The target is an archaeal winged helix-turn-helix domain-containing protein: MAEELKDRILKFLEDKRGQKFNIRAISKELGISYATCLKWVEVLIAENKIKVEDYGNIKLVWVEENERPSGEN

The starting antibody Fv has a heavy chain (HC) and a light chain (LC), each numbered sequentially: VH: QVQLQESGPGLVEPSGTLSLTCAVSGGSISDNDIWTWVRQTPGTGLEWIGEIWSGDRTDYNPSLKSRVTISVDKSKNQFSLKLSSVIAADTAAYYCAREPNGYVFYDYWGQGTLVTVSS VL: DIQMTQSPSSLSASVGDRVSITCRASQNINNVLNWYQQKPGKAPKLLINAASNLQSGVPSRVSGSGSGTDFTLTISSLQSEDFATYYCQQYADNPWTFGQGTKVEIK

Predicted complex (target, then binder):
């Protein structure tokens, strides 16, 4: 149940790779409480599954674009 | 600098409709910001009424949801509050406010307007 | 709804005094709490975000602390402009709710 929300957040960000979101926007898009959204986003950051830019009162998070493997061609 | 100004009738008959407009100046009503109504009474203190974002997406306090409508008129750079079936307990100072994109607080507020529900 | 309870409801103090105002949430809200100041006839003004982050233009004598359910706003040396009503406000879940306020009056 709680882990399910973490997976929903990660899936949302993976579906929009490269696009940056603030916590409030993710919370409203997924219809989950701000506190729960923030908690799982912080866990995902700590697990190195998403990137973060911290601008003081705002955090922006995203999943990087897939890199092209070295030696492909 | 963004400024917010409430306007509307200060006296409303019981069971009537409270109708307020918040005029925004010094900036525009952005789809990325959240536009909010809050009221204040000595008895209930500060109470979040509801908010509108993305031009037409709304969220309302469950205690008021059946009676409240918030809307935006971008051509007039205004957003509004309607509260139907008013009772004496709806007598309050009404504030409009902006929650800027990505933040979780109100950075600009109107000066507030007192609305009295007559007996 | 998450209920916010402030203590005390009012206090009297003198310029130079240290004052503390407490706020308790009905459930764990981590640090997702704001403090506002309101003077008579004016709208509230944000002082602190995220329990402890002082907003630009707010004097350093104002500070916030706490997490979970118990939070404190402290003014280390009251000035004449600090006589006001102070509100905590949670943003953990909708509806956002405020404490009932603490009025700080001149002794």
């Amino acid at each position: 149940m709680a882990e399910e929300l973490k997976d929903r957040i990660l899936k949302f960000l993976e579906d929009k790779r490269g696009q940056k979101f603030n916590i409030r926007a993710i919370s409203k898009e997924l219809g989950i409480s701000y506190a729960t959204c923030l908690k799982w986003v912080e866990v995902l950051i700590a697990e190195n599954k998403i990137k973060v830019e911290d601008y003081g009162n705002i955090k922006l998070v995203w999943v990087e674009e897939n890199e092209r493997p070295s030696g492909e061609n | 600098q963004v400024q917010l100004q409430e306007s509307g009738p200060g006296l409303v008959e019981p069971s009537g409709t409270l109708s307020l407009t918040c005029a925004v100046s010094g900036g525009s009503i952005s789809d990325n910001d959240i536009w909010t109504w809050v009221r204040q009474t000595p008895g209930t203190g500060l109470e979040w009424i509801g908010e509108i974002w993305s031009g037409d997406r709304t969220d309302y306090n469950p205690s008021l949801k059946s009676r409240v409508t918030i809307s935006v008129d971008k051509s007039k750079n205004q957003f509004s509050l309607k509260l139907s079936s008013v009772i004496a307990a709806d007598t309050a100072a009404y504030y409009c406010a902006r929650e800027p994109n990505g933040y979780v607080f109100y950075d600009y507020w109107g000066q507030g307007t007192l609305v009295t529900v007559s007996s | 709804d998450i209920q916010m309870t402030q203590s005390p409801s009012s206090l009297s103090a003198s310029v130079g005094d240290r004052v503390s105002i407490t706020c308790r949430a009905s459930q764990n809200i981590n640090n997702v709490l704001n403090w506002y100041q309101q003077k008579p006839g004016k709208a509230p003004k944000l002082l602190i975000n995220a329990a402890s982050n002082l907003q630009s233009g707010v004097p350093s004598r104002v500070s916030g602390s706490g997490s979970g359910t118990d939070f404190t706003l402290t003014i280390s040396s009251l000035q004449s402009e600090d006589f006001a009503t102070y509100y905590c406000q949670q943003y953990a879940d909708n509806p956002w709710t405020f404490g009932q306020g603490t009025k700080v009056e001149i002794k």

All structures and binding outcomes here are computed predictions, and none comes from an experiment.

The first step is HC R57→K, in CDR-H2, and its predicted binding outlook is likely positive. The arginine forms a salt bridge with target E29, whereas the lysine holds no stable contact. Elsewhere, LC N53 gains a hydrogen bond to target N57, and HC I34 stops packing against target K28. These contacts do not clearly explain the gain. The mutation joins the parent sequence, the best design so far, against which each new step is compared.

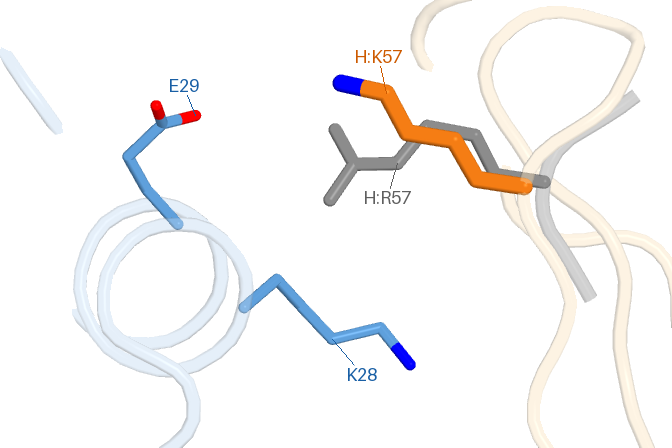
HC R57→K near target K28 and E29, with the old side chain gray, the new one orange and target residues blue. Each close-up shows one of several predicted models, with close polar atoms joined by dashes; only those that persist from model to model count as bonds in the text.

Next, LC V32→D in CDR-L1 is predicted to be very harmful to binding. The valine rests against target Y34, but with aspartate the complex cannot be modelled with confidence. A charged group probably pays too much to shed its water beside an aromatic ring. The valine stays.

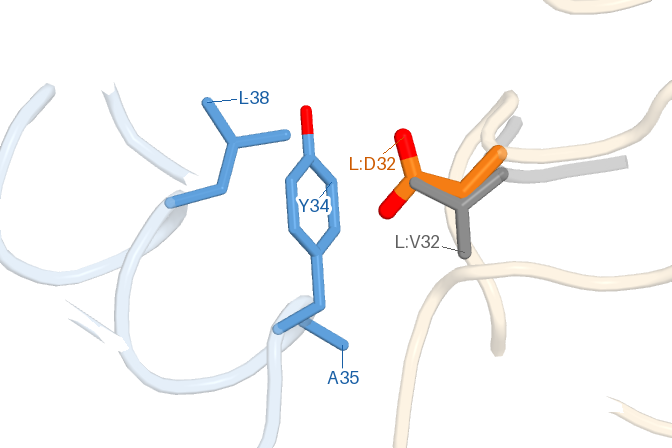
LC V32→D, laid onto the parent's pose, with target Y34, A35 and L38.

With HC G102→Q in CDR-H3, the modelled interaction loses a great deal of strength. The glycine only grazes target N22, N57 and I58, and the glutamine variant yields no reliable pose. Glycine may matter because it takes up little room and allows unusual backbone angles. It is retained.

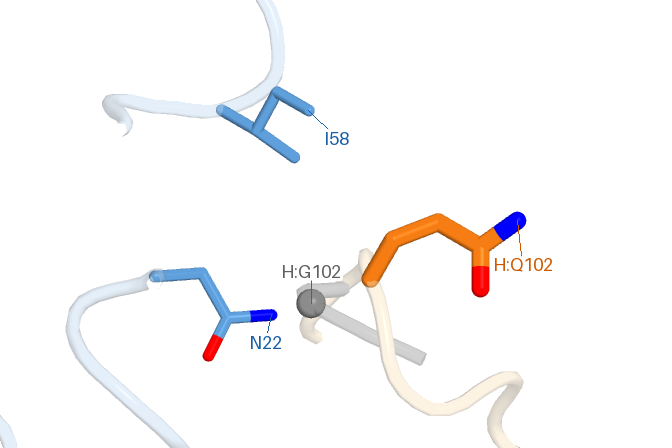
HC G102→Q with target N22 and I58.

The LC Y91→P variant, in CDR-L3, is predicted to bind about as tightly as the parent sequence. Tyrosine packs against target Y34, while proline hardly reaches it. HC I34 regains its contact with target K28, which might offset the loss. With no clear gain, the mutation is not kept.

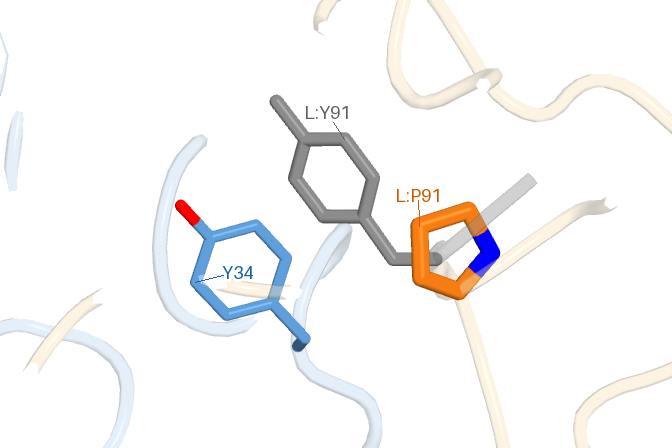
LC Y91→P with target Y34.

At the same position, LC Y91→F produces much looser predicted binding. Phenylalanine only brushes target R24 and Y34, and the pose shifts. HC E51 in CDR-H2 loses its salt bridge to target K28, although HC I34 again packs against that lysine. The missing hydroxyl cannot be the whole reason, since proline lacks it too, so the shifted pose is a more plausible cause. The tyrosine remains.

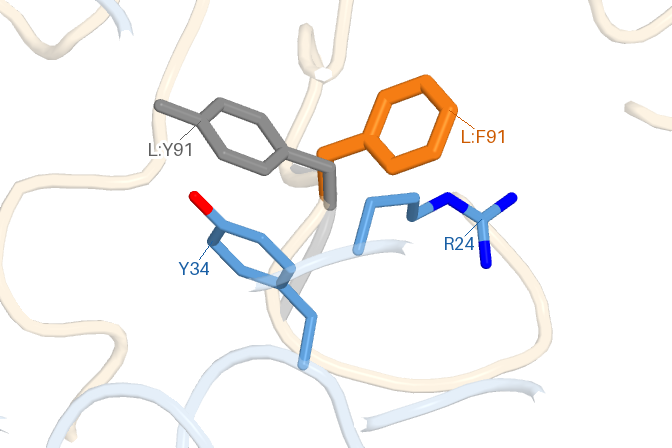
LC Y91→F with target R24 and Y34.

One residue along, LC A92→Y is expected to weaken binding sharply. The alanine's backbone hydrogen-bonds to the backbone of target Y34 and A35, and the tyrosine variant has no dependable pose. Backbone pairing requires close approach, which a bulky ring may prevent. Alanine is kept.

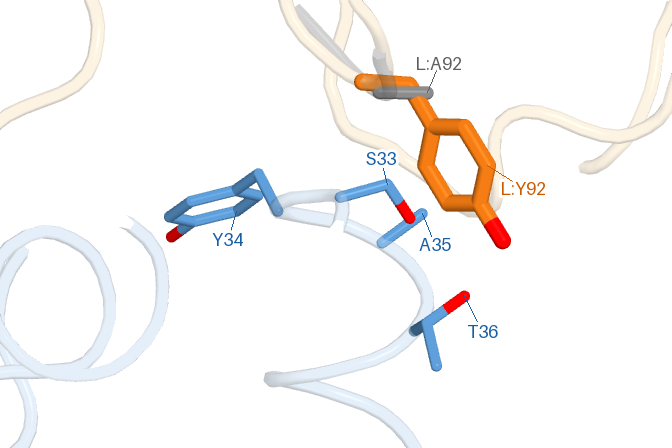
LC A92→Y, laid onto the parent's pose, with target S33, Y34, A35 and T36.

For HC G55→L in CDR-H2, the computed binding outlook is likely neutral. Neither residue makes lasting contact with the target, so the added hydrophobic surface apparently finds no partner. The hydrogen bond from LC N53 to target N57 disappears at little evident cost. The parent sequence is unchanged.

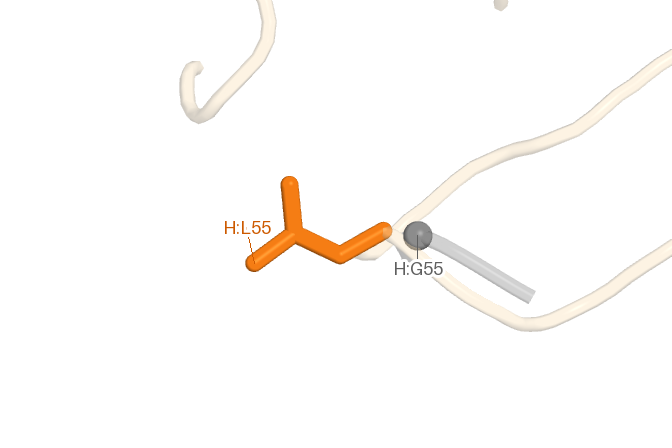
HC G55→L, with no target residue close enough to be drawn.

Back in CDR-L3, LC W96→L is predicted to be harmful to binding. Tryptophan lies against target R24, a contact that leucine does not maintain, and the LC N53 hydrogen bond is again lost. A broad aromatic face suits arginine's flat, positively charged end, and leucine is probably a poor substitute. The mutation is dropped.

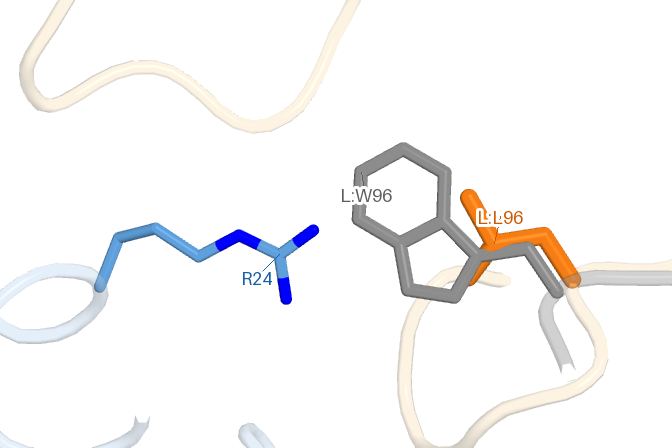
LC W96→L with target R24.

The interaction made by the HC G102→T variant is computed to be far weaker than the parent's. Threonine makes only glancing contact with target N22 and I58. Nearby, HC N101 now hydrogen-bonds to target N22 through the backbone, and HC E99 gains packing against target R24, while the LC N53 bond is lost. This suggests that the loop must adjust unfavorably to fit a side chain. Glycine stays.

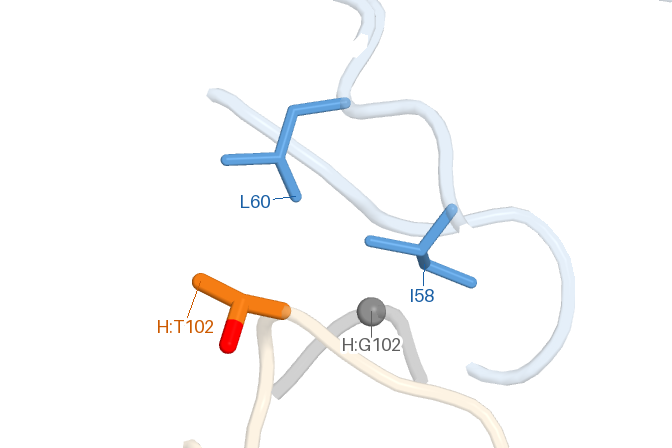
HC G102→T, with the old binder laid onto the new pose, near target I58 and L60.

The next step combines HC Y103→L in CDR-H3 with LC D93→E and LC N94→D in CDR-L3, and this variant is predicted to bind more tightly than the parent sequence. HC L103 keeps the tyrosine's packing against target I58 but gives up target N57. LC E93 touches target S33 more lightly than the aspartate does, and LC D94 just reaches target R24, where the asparagine has no stable contact.

Elsewhere, HC D59 gains a salt bridge to target K28, HC I34 packs against that lysine, and HC W53 gains contact with target E29. The LC N53 bond is lost. A closer fit around the K28 helix could explain the improvement, but no single mutation can take the credit. All three enter the parent sequence.

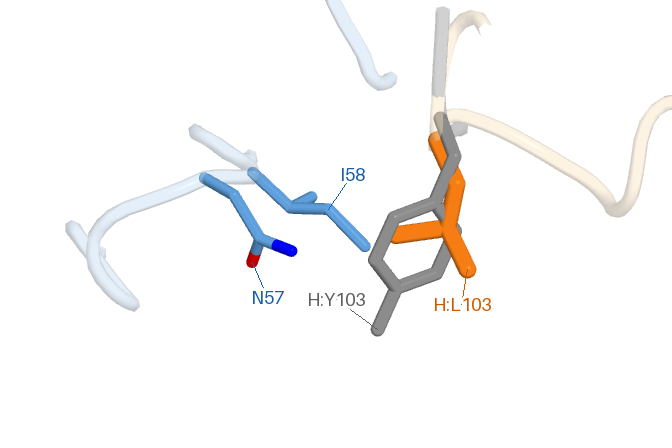
HC Y103→L with target N57 and I58.

Compared with this new parent, HC G102→A produces far looser predicted binding. Where glycine skims target N22, R24, N57 and I58, alanine packs against R24 and makes a backbone hydrogen bond to N22. LC E93 also gains a hydrogen bond to target S33. However, HC W53 loses target E29, and the HC N101 bond to N22 again switches to the backbone. Added contacts need not mean a better design: as with glutamine and threonine, the loop seems to lack the room or flexibility for even this side chain. Glycine is retained.

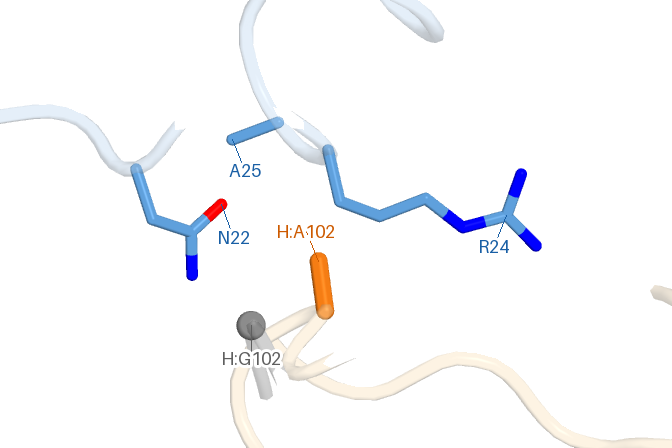
HC G102→A with target N22, R24 and A25.

In the framework, LC N49→Y is expected to leave binding about as it is. The asparagine scarcely meets target N57, while tyrosine packs against it. Extra contact with this polar loop residue seems to be worth little, and the mutation is not adopted.

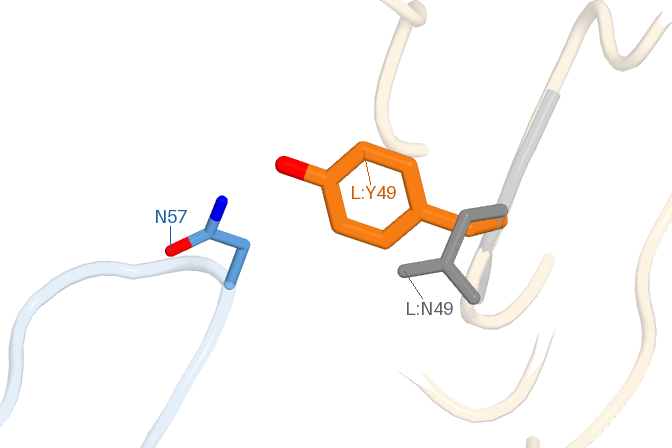
LC N49→Y with target N57.

For HC W53→H in CDR-H2, the predicted binding outlook is likely negative. Tryptophan spans target K28 and E29, but histidine reaches only K28. The smaller, more polar ring presumably covers less of the carbon chains of these helix residues. Tryptophan stays.

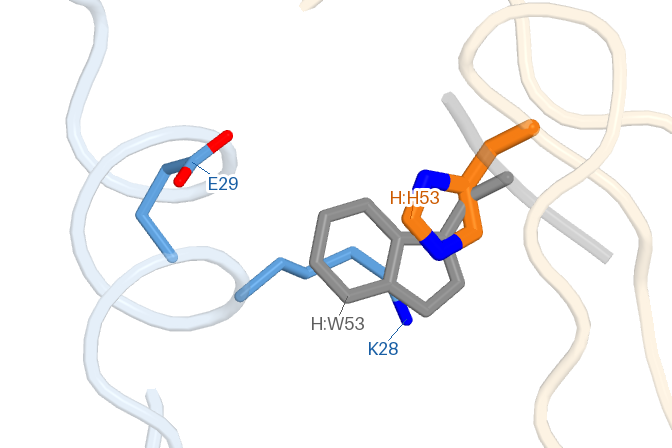
HC W53→H with target K28 and E29.

In CDR-H3, HC N101→Y is predicted to be of little consequence for binding. Both residues hydrogen-bond to target N22, and tyrosine also packs against it. The preserved bond may be what counts, since the added bulk brings no clear benefit. The parent keeps its asparagine.

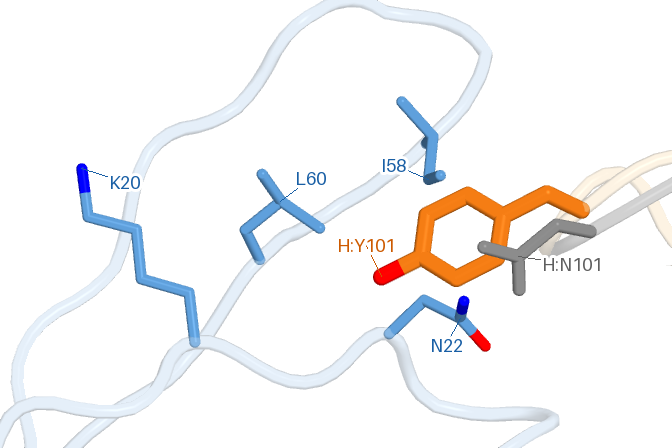
HC N101→Y with target K20, N22, I58 and L60.

The modelled interaction of the LC V32→L variant gains strength over the parent sequence. Leucine keeps valine's packing against target Y34 and extends it to A35. In CDR-L3, LC A92 gains a backbone hydrogen bond to target S33, and LC E93 also hydrogen-bonds to that serine. Together with the aspartate result, this suggests a nonpolar site with room for a slightly longer side chain. The mutation is carried forward.

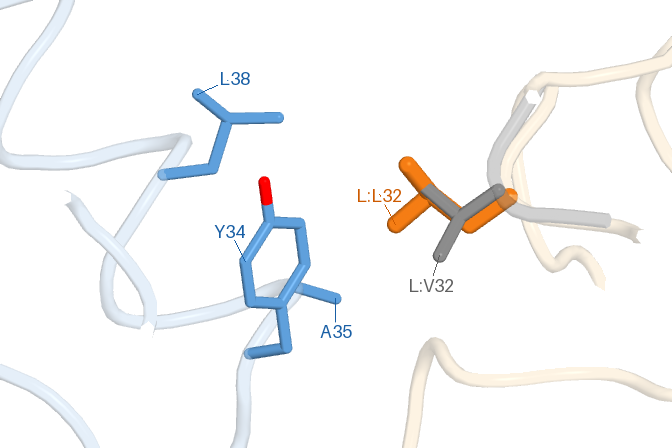
LC V32→L with target Y34, A35 and L38.

The LC W96→D variant is expected to bind far less tightly than the parent sequence. Despite its opposite charge, aspartate makes no stable contact with target R24, against which the tryptophan packs. LC A92 also loses its backbone bond to target S33. As with leucine, the likely problem is the loss of the large aromatic surface. Tryptophan remains.

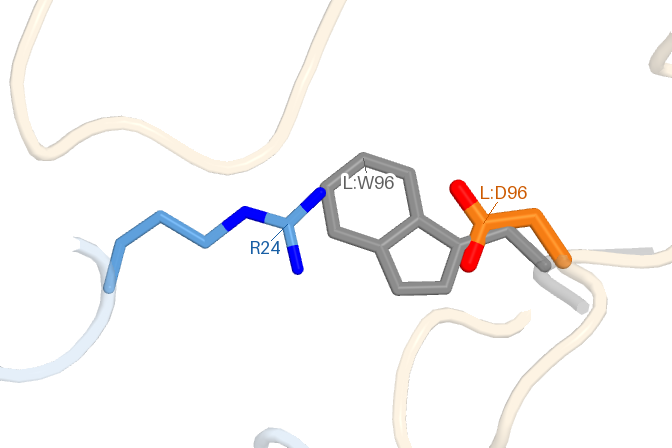
LC W96→D with target R24.

The best design overall carries HC R57→K and Y103→L, with LC V32→L, D93→E and N94→D. It is predicted to bind far better than the starting antibody, and its interface is modelled with confidence: VH: QVQLQESGPGLVEPSGTLSLTCAVSGGSISDNDIWTWVRQTPGTGLEWIGEIWSGDKTDYNPSLKSRVTISVDKSKNQFSLKLSSVIAADTAAYYCAREPNGLVFYDYWGQGTLVTVSS VL: DIQMTQSPSSLSASVGDRVSITCRASQNINNLLNWYQQKPGKAPKLLINAASNLQSGVPSRVSGSGSGTDFTLTISSLQSEDFATYYCQQYAEDPWTFGQGTKVEIK

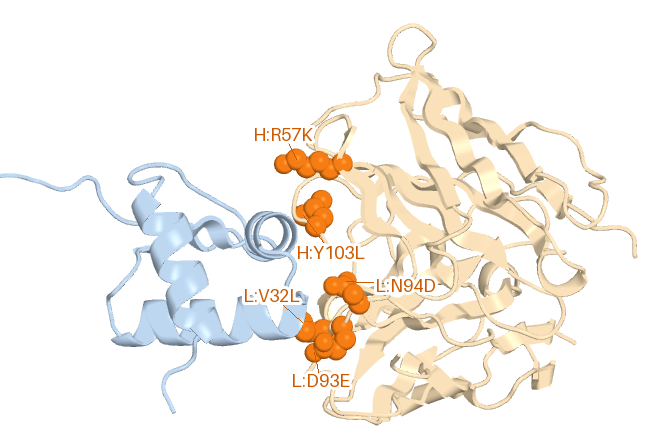
The final complex, with the target pale blue, the binder pale orange and the side chains that differ from the start as orange spheres.

Against this target, the predictions favor surrounding R24 and K28 with acidic and hydrophobic side chains. In the final model, HC E51 forms salt bridges with both, HC E99 with R24 and HC D59 with K28, while HC I34 packs against the pair. HC K57 now also pairs with target E29. Large aromatic rings are favored at LC W96, against target R24, and at HC W53, across target K28 and E29.

Around target Y34, the models favor packing from LC L32, LC Y91 and HC V104. A small residue at LC 92 appears to let its backbone bond to target S33 and A35, with LC E93 also bonding to S33. Along the target's loops, HC 101 supplies a hydrogen bond to N22, HC L103 gives nonpolar contact with I58, and HC 102 is best left as glycine.

The predictions argue against replacing that glycine, placing aspartate at LC 32 or tyrosine at LC 92, shrinking either tryptophan, and assuming that phenylalanine can stand in for LC Y91. Extra bulk at HC 55, HC 101 or LC 49 is tolerated, but brings no clear predicted gain.